The target is a bacterial acylphosphatase, and the binder is a nanobody. Residues are numbered sequentially along each chain.

Target sequence: MKKCVHLHIQGLVQGVGFRYFVNKSARQHYLGGWVKNLPDGRVEVMAEGEELELQEFVSAMRKGSRFSTVQNVEVEWLPATNKFNHFQIID

Starting nanobody sequence: QVQLVESGGALVQPGGSLRLSCAASGFSVSGRLVRWYRQAPGKEREWVAGMSRSGRYISYEDSVKGRFTISRDDARNTVYLQMNSLKPEDTAVYYCNVRLRRDYWGQGTQVTVSS

Co-folded model of the target and the binder:
């Protein structure tokens, strides 16, 4: 079942390769969408794909990468849009 | 080569139980999204159950919740569907599915629930 998830990630998540980690994880789960840094220091993610893959992806975001510290992940589940063909890092 | 082979389909009476098996070869079911689908005569194939790649997340179609259980035996590289309290409307060909870069399907196994 295809769904969309909108994430806001708080912690030591900028300047540490975190967007690359997000992009790699999203591609491994066959997700479309994007990741970007926010001016307030958070990372924002939109991801769309199979719901069970998205659940694994969100779990990976909560764990974070070796060089990051994830303190909080705010999660909003949304209907699938079918608008994303790939996953990308945006600035 | 990725191969999925379902087995265990049979004729059973309403209220009965069956366990379907999906033996995989060419890849490990551990670490993959695995799903069961079914197709009744004259209908489109519909999703029944799924298990996430870690096995931590499991989801069921509403009409089978509480009656069907998906499971996985990593040592045997096999996915199961335990079907309890079977109803005539569960009559279908059941398919195992794996999502890699694309969907791979088995040949299906027939389940018939009839008096």
């Amino acid at each position: 079942m295809k769904k969309c998830v909108h994430l806001h990630i708080q912690g030591l998540v900028q300047g540490v390769g975190f967007r690359y980690f997000v992009n790699k994880s999203a591609r491994q789960h066959y997700l479309g969408g994007w990741v970007k840094n926010l001016p307030d220091g958070r990372v924002e993610v939109m991801a769309e794909g199979e719901e069970l893959e998205l659940q694994e992806f969100v779990s990976a975001m909560r764990k974070g990468s070796r060089f990051s510290t994830v303190q909080n992940v705010e999660v909003e589940w949304l209907p699938a849009t079918n608008k994303f063909n790939h996953f990308q890092i945006i600035d | 080569q990725v191969q999925l082979v379902e087995s265990g389909g049979a004729l059973v009476q309403p209220g009965g139980s069956l366990r379907l098996s999906c033996a995989a070869s060419g890849f490990s079911v551990s670490g993959r999204l695995v799903r069961w689908y079914r197709q009744a005569p004259g209908k489109e194939r519909e999703w029944v159950a799924g298990m996430s790649r870690s096995g931590r997340y499991i989801s069921y179609e509403d009409s089978v919740k509480g009656r069907f259980t998906i499971s996985r035996d990593d040592a045997r590289n096999t996915v199961y569907l335990q079907m309890n309290s079977l109803k005539p409307e569960d009559t279908a060909v059941y398919y195992c599915n794996v999502r890699l870069r694309r969907d791979y399907w088995g040949q299906g196994t027939q389940v018939t629930v009839s008096s």

The structures, and every call of better or worse, were computed; none of it was confirmed by measurement, and whether any of these designs binds is unknown.

The first candidate carried Y57F, with the starting design as the parent. Tyr57 sits in the binder's CDR2, where its ring packed against Gln55 and Glu56 on a helix of the target. The mutation is predicted to be harmless, about level with the parent, which stayed in place. Phe57 packed against the same two target residues. Phenylalanine keeps the aromatic ring and loses only the hydroxyl, so the ring probably does most of the work here.

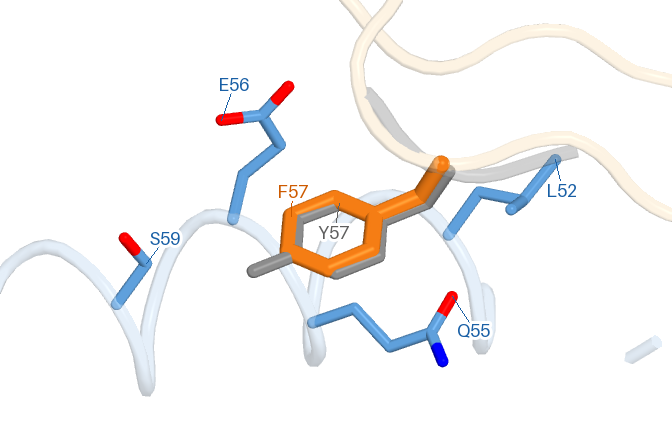
Close-up of Y57F, with the old side chain in gray, the new one in orange and target residues Leu52, Gln55, Glu56 and Ser59 in blue. Throughout, dashed lines are the polar contacts of just the one model drawn; some don't hold up in repeat predictions, and the text doesn't count them.

The next candidate tried Y57K at the same CDR2 position, again replacing the tyrosine that lay against the target's Gln55 and Glu56. It is computed to be strongly unfavorable, and the parent was kept. The model could not place Lys57 with confidence, so no new contacts can be read. A positive charge near Glu56 might have been expected to help, but lysine has no ring to cover the helix surface, and the charge apparently did not make up for that.

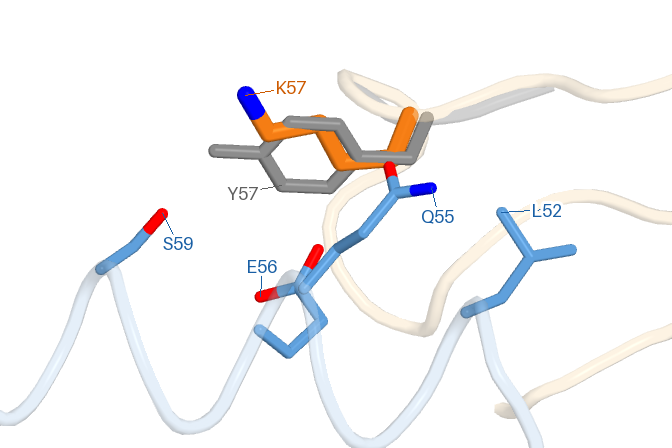
Close-up of Y57K, with target residues Leu52, Gln55, Glu56 and Ser59.

Y57A cut the same side chain back to a single methyl group, removing nearly everything that had touched Gln55 and Glu56 of the target. The candidate comes out far behind in the prediction, and the parent was unchanged. Here too the complex was not modelled confidently enough to read contacts at position 57. The likely reason is lost contact area, since alanine is too small to replace a tyrosine ring.

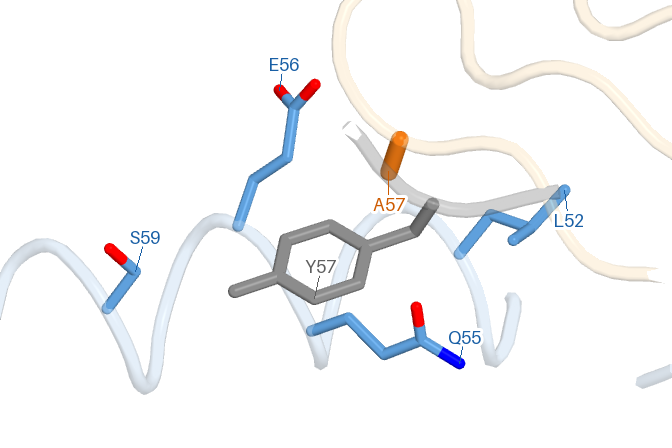
Close-up of Y57A, with target residues Leu52, Gln55, Glu56 and Ser59.

Y57L put a mid-sized, greasy but non-aromatic side chain in place of the tyrosine facing Gln55 and Glu56. This mutation ranks much lower than the parent, which was retained. Again the predicted placement was too uncertain to describe contacts. Leucine is hydrophobic and fairly bulky, so hydrophobicity alone does not seem to be enough; a flat aromatic ring appears to suit this spot better.

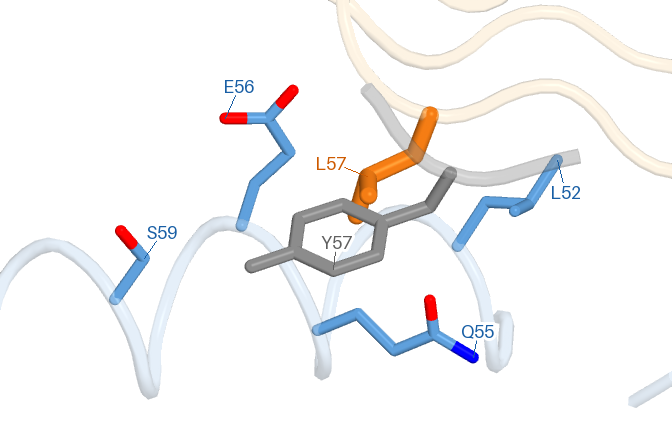
Close-up of Y57L, with target residues Leu52, Gln55, Glu56 and Ser59.

Attention moved to CDR1 with R32M. Arg32 of the binder had no lasting contact with the target. The prediction puts the candidate level with the parent, so the mutation was not carried forward. Met32 made no steady contact either. Elsewhere, the binder's Arg53 lost its side-chain hydrogen bond to the backbone of the target's Gln28 and gained a hydrogen bond from its own backbone to Glu56. A residue that hardly meets the target can plausibly lose its charge at little cost.

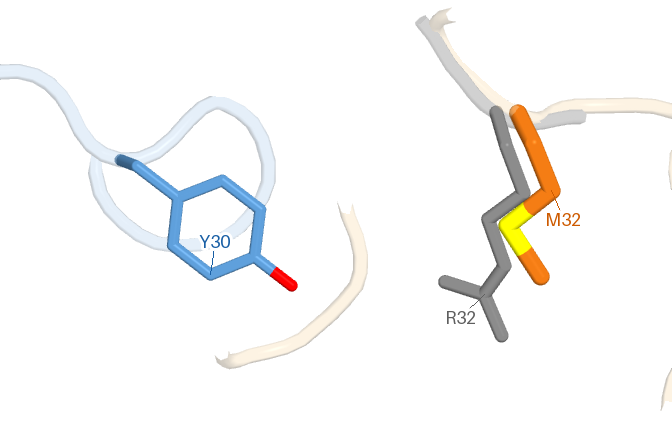
Close-up of R32M, with target residue Tyr30.

M51I changed a CDR2 residue that only grazed Leu52, a hydrophobic residue on the target helix. The mutation is predicted to be helpful, and it was carried forward, making the M51I design the new parent. Ile51 still only brushed Leu52, but the binder's nearby Ser59 now packed against that same leucine. This extra contact may contribute, though the contacts at position 51 itself do not explain the gain.

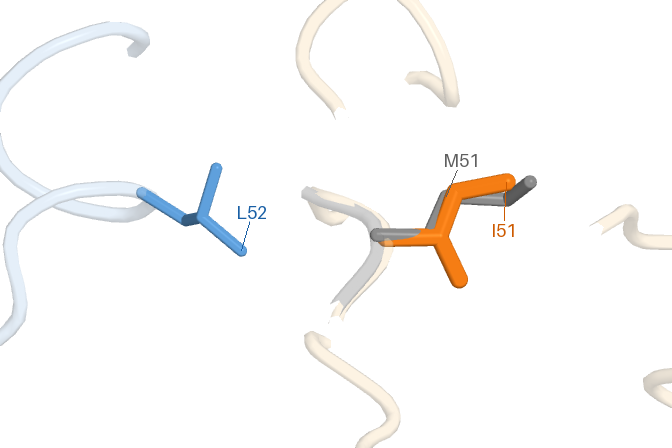
Close-up of M51I, with target residue Leu52.

Y57F was then tried again, this time alongside Ile51. As before, Tyr57 lay against the target's Gln55 and Glu56. The result is computed to be neutral once more, and the parent stayed as it was. Phe57 kept both contacts, which fits the idea that the hydroxyl is dispensable in this setting too.

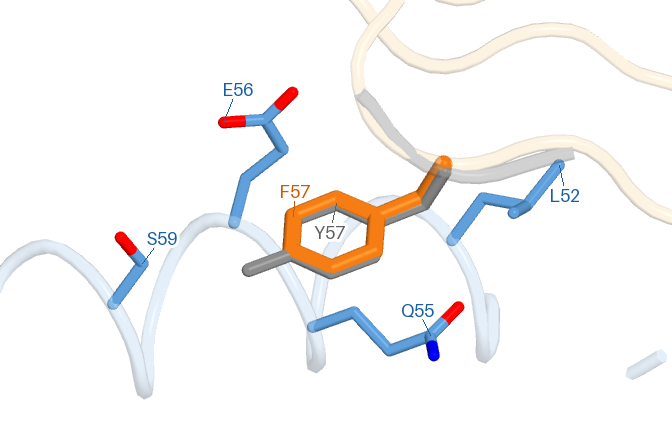
Close-up of Y57F in the design carrying Ile51, with target residues Leu52, Gln55, Glu56 and Ser59.

The next candidate combined R35K + R99Y. Arg35, in CDR1, formed a salt bridge with the target's Glu50, while Arg99, in CDR3, only skimmed Tyr30, a target loop residue. The pair ranks higher than the parent, and both mutations were carried forward. Lys35 preserved the salt bridge to Glu50, and Tyr99 now packed against Tyr30, although the backbone hydrogen bond from the binder's Leu100 to Tyr30 was lost. The new aromatic contact is a plausible source of the gain, but the two mutations were never separated, so neither can be credited alone.

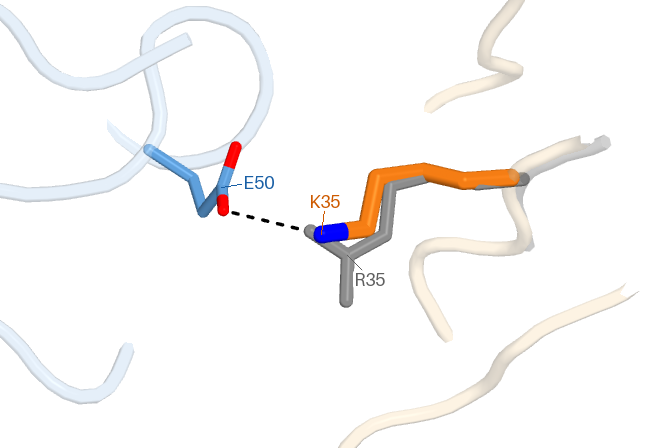
Close-up of R35K, from the candidate with R35K + R99Y, with target residue Glu50.

G50Y placed a large aromatic side chain in CDR2 where the binder had only a glycine, lightly touching the target's Leu52. The candidate is predicted to be very harmful, and the parent was kept. No reliable placement of Tyr50 came out of the modelling. The simplest inference is crowding: a bulky ring was added where the parent had no side chain at all.

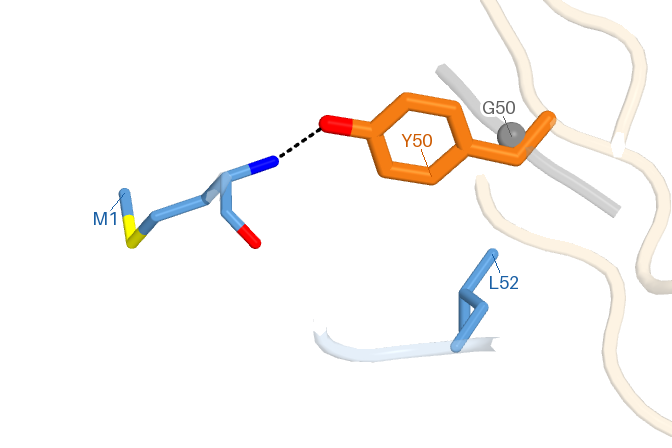
Close-up of G50Y, with target residues Met1 and Leu52.

Y57W returned to the CDR2 tyrosine packed on Gln55 and Glu56, this time with a larger aromatic residue. It comes out even with the parent in the prediction and was not adopted. Trp57 held both contacts and also reached the target's Ser59. Around it, the binder's Arg53 gained packing on Glu53 and a backbone hydrogen bond to Glu56 but lost its packing on His29, and the binder's Ser52 moved off Leu52. The wider ring seems to be tolerated, with contacts gained and lost roughly offsetting each other.

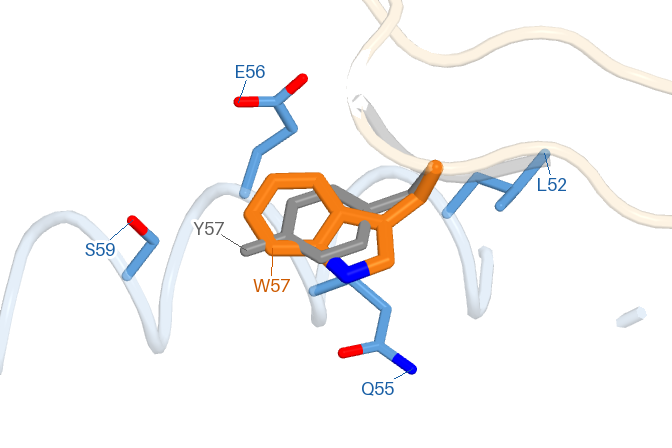
Close-up of Y57W, with target residues Leu52, Gln55, Glu56 and Ser59.

S54F altered a small polar residue in CDR2. Ser54 made two kinds of hydrogen bond to the target's Glu56, one from its backbone and one from its side chain. The mutation is computed to be highly unfavorable, and the parent remained. Phe54 was left just touching Glu56 with both hydrogen bonds gone, and the binder's Ser52 no longer packed against Leu52. Phenylalanine has no polar group in its side chain to offer a glutamate, and its bulk may also have disturbed the loop.

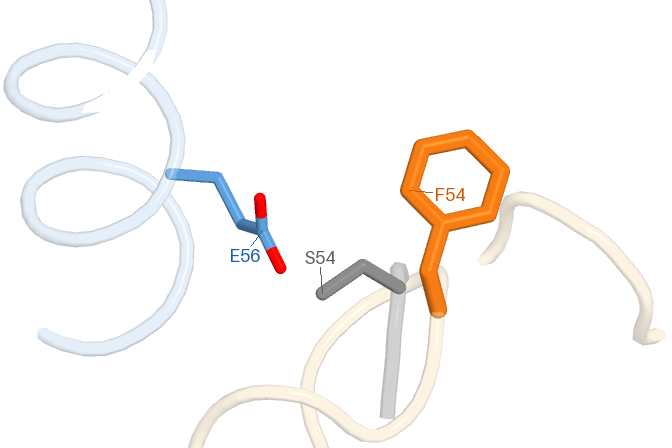
Close-up of S54F, with target residue Glu56.

L100M swapped one hydrophobic CDR3 residue for another. Leu100 by now only grazed the target's Tyr30. The change is predicted to be harmless but no improvement, so the parent was kept. Met100 made the same glancing contact, as might be expected from two side chains of similar size and character.

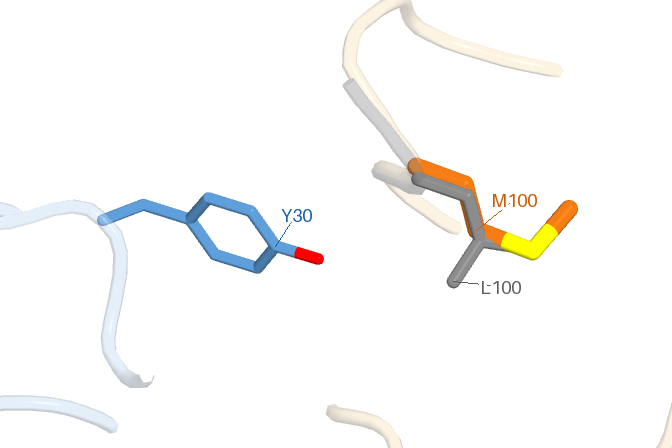
Close-up of L100M, with target residue Tyr30.

G50M + S54G changed two CDR2 positions together: the glycine that brushed the target's Leu52, and the serine that was hydrogen-bonded to Glu56. This candidate ranks far below the parent, which was retained. Neither new residue could be placed confidently. Glycine at 54 removes the side-chain hydroxyl, and methionine at 50 adds bulk; either could be damaging, but the pair does not show how much each contributed.

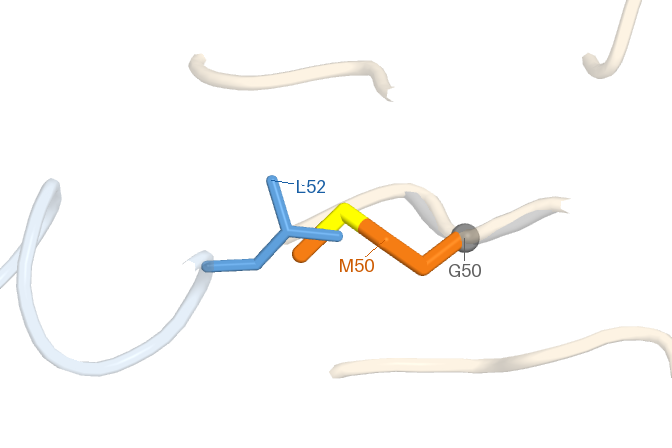
Close-up of G50M, from the candidate with G50M + S54G, laid onto the earlier design's pose, with target residue Leu52.

L33H replaced a hydrophobic CDR1 residue that packed against Glu50, Leu52 and Glu53 of the target. The mutation comes out far behind in the prediction, and the parent stayed in place. Yet His33 was modelled touching the same three residues, so the contact pattern does not account for the drop. One possible reason is that histidine is more polar than leucine and a poorer match for the target's Leu52.

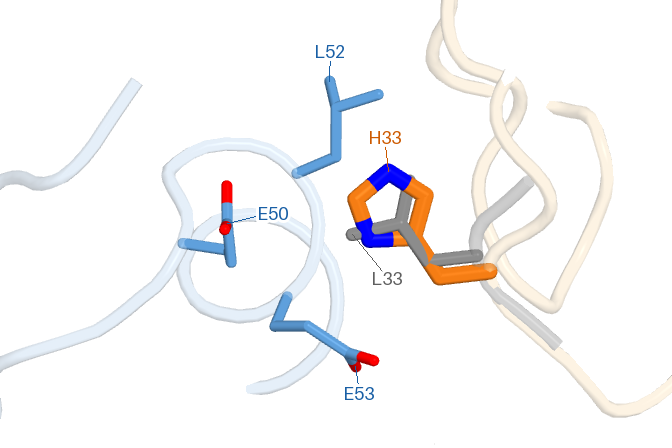
Close-up of L33H, with target residues Glu50, Leu52 and Glu53.

L100G removed the CDR3 side chain that skimmed the target's Tyr30. The candidate is computed to be favorable, and L100G was carried forward into a new parent. Gly100 still just brushed Tyr30. The larger changes were nearby: the binder's Tyr99 now packed on Glu50 and Glu53 as well as Tyr30, and Tyr57 reached Ser59, while Ser52 lost its packing on Leu52. A smaller residue at 100 may leave Tyr99 more room to settle against the target.

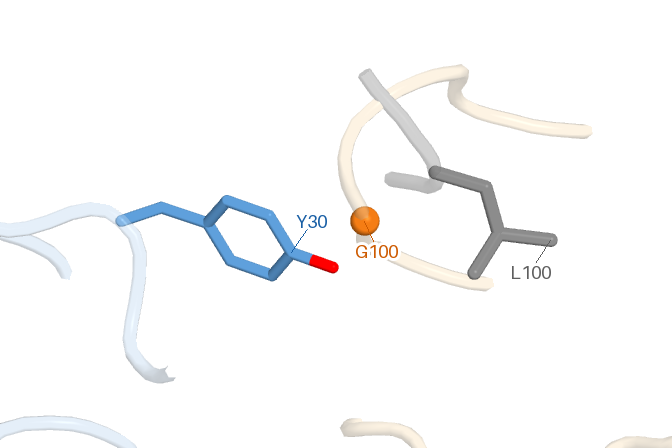
Close-up of L100G, with target residue Tyr30.

G100V put a branched hydrophobic side chain back at that CDR3 position, where glycine lightly touched Tyr30. It ranks lower than the parent, which was kept. Val100 had the same slight contact with Tyr30, but Tyr99 lost its packing on the target's Glu50 and Glu53, and Tyr57 lost Ser59. This again suggests that bulk at 100 interferes with its neighbor.

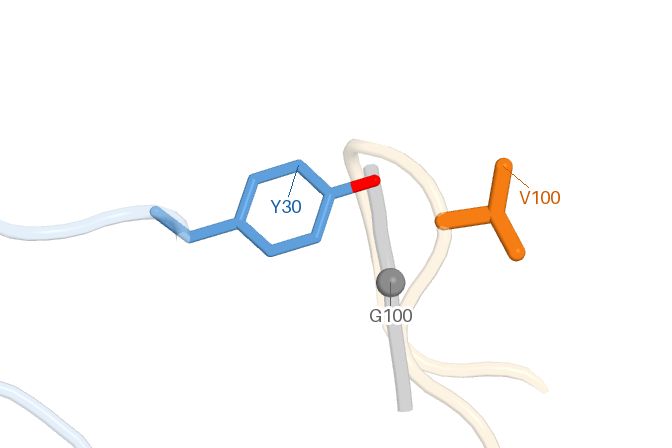
Close-up of G100V, with target residue Tyr30.

R101M removed a positive charge from CDR3, at a residue that made only marginal contact with the target's Tyr30. The prediction shows no real difference from the parent, which went unchanged. Met101 touched Tyr30 just as lightly, and the only other change was the loss of Tyr57's packing on Ser59. With no salt bridge at 101 to lose, the charge was probably doing little.

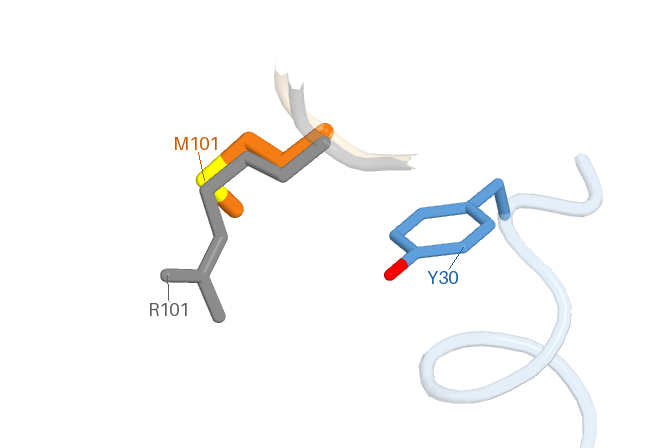
Close-up of R101M, with target residue Tyr30.

Y99F tested the hydroxyl of the CDR3 tyrosine that packed on Tyr30, Glu50 and Glu53 of the target. The mutation is predicted to be neutral, and the parent was retained. Phe99 kept all three contacts. Elsewhere, the binder's Arg53 gained a hydrogen bond to His29, while Tyr57 lost Ser59 and the binder's Ser59 lost Leu52. As at position 57, the ring seems to matter more than the hydroxyl.

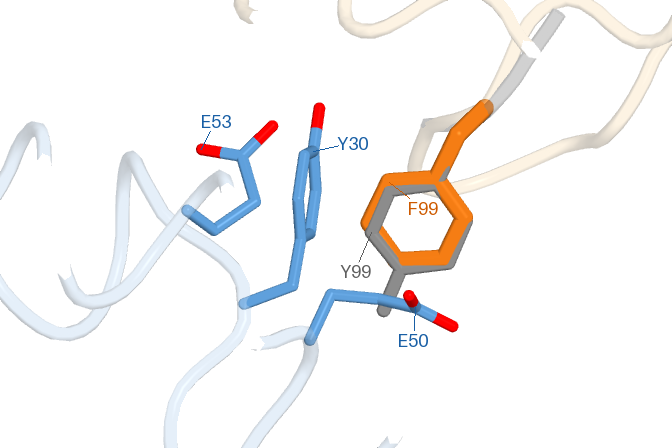
Close-up of Y99F, with target residues Tyr30, Glu50 and Glu53.

G100M + R101E changed two adjacent CDR3 residues, both of which only grazed the target's Tyr30. The candidate is computed to be unfavorable, and the parent was kept. Met100 and Glu101 still touched Tyr30 lightly, but Tyr99 again lost Glu50 and Glu53, and Tyr57 lost Ser59. Bulk at 100 is one likely cause, and a negative charge near an acidic target surface could be another; the pair cannot separate them.

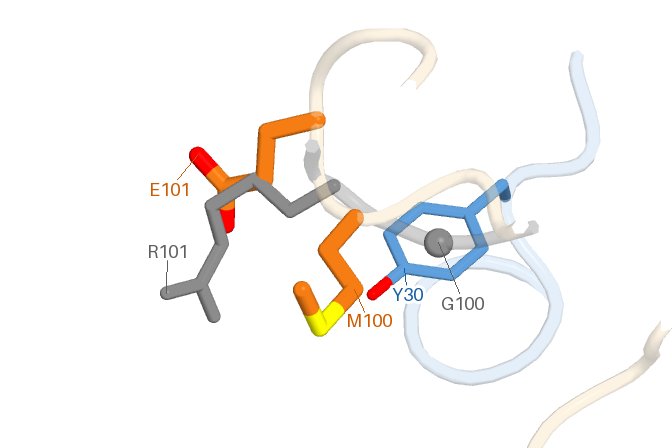
Close-up of G100M + R101E, with target residue Tyr30.

The best design overall is therefore the starting nanobody with R35K, M51I, R99Y and L100G, and it is predicted to rank far ahead of the start.

Final nanobody sequence: QVQLVESGGALVQPGGSLRLSCAASGFSVSGRLVKWYRQAPGKEREWVAGISRSGRYISYEDSVKGRFTISRDDARNTVYLQMNSLKPEDTAVYYCNVYGRRDYWGQGTQVTVSS

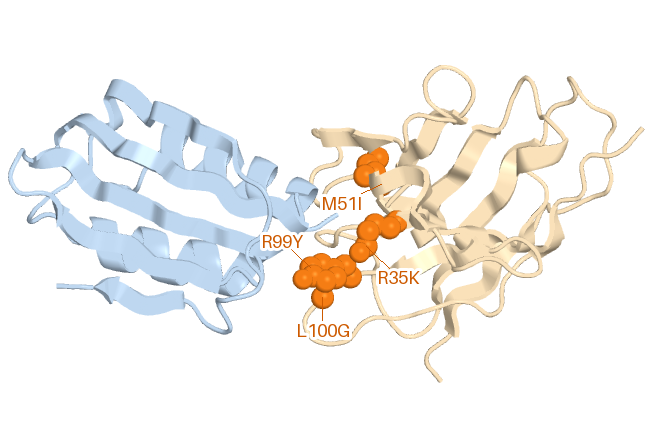
The whole final complex, with the target in pale blue, the binder in pale orange and the side chains that differ from the start as orange spheres.

Taken together, the predictions favor a binder that matches an acidic helix and its edge: Glu50, Leu52, Glu53 and Glu56 of the target, with Tyr30 to one side. Position 57 needs an aromatic ring: tyrosine, phenylalanine and tryptophan were interchangeable, while lysine, alanine and leucine all fell far behind. Position 33 favors leucine over histidine, the only alternative tried. Position 54 is best left as serine, which hydrogen-bonds to Glu56, and position 50 as glycine; larger residues at 50 did badly, though methionine was tested only together with S54G.

A positive charge at 35 suits Glu50, and lysine kept that salt bridge. An aromatic residue at 99 suits Tyr30, with phenylalanine as good as tyrosine, but the benefit of introducing it was seen only together with R35K. With Tyr99 in place, position 100 favors glycine, and bulk there is best avoided. Isoleucine at 51 is favored over methionine, for reasons the contacts leave largely open. Positions 32 and 101 tolerated methionine, so their charges look dispensable. Arg53, Ser52 and Arg56 were never varied, but their modelled contacts, including Arg53's salt bridge to the target's Glu53, are a reason to keep them.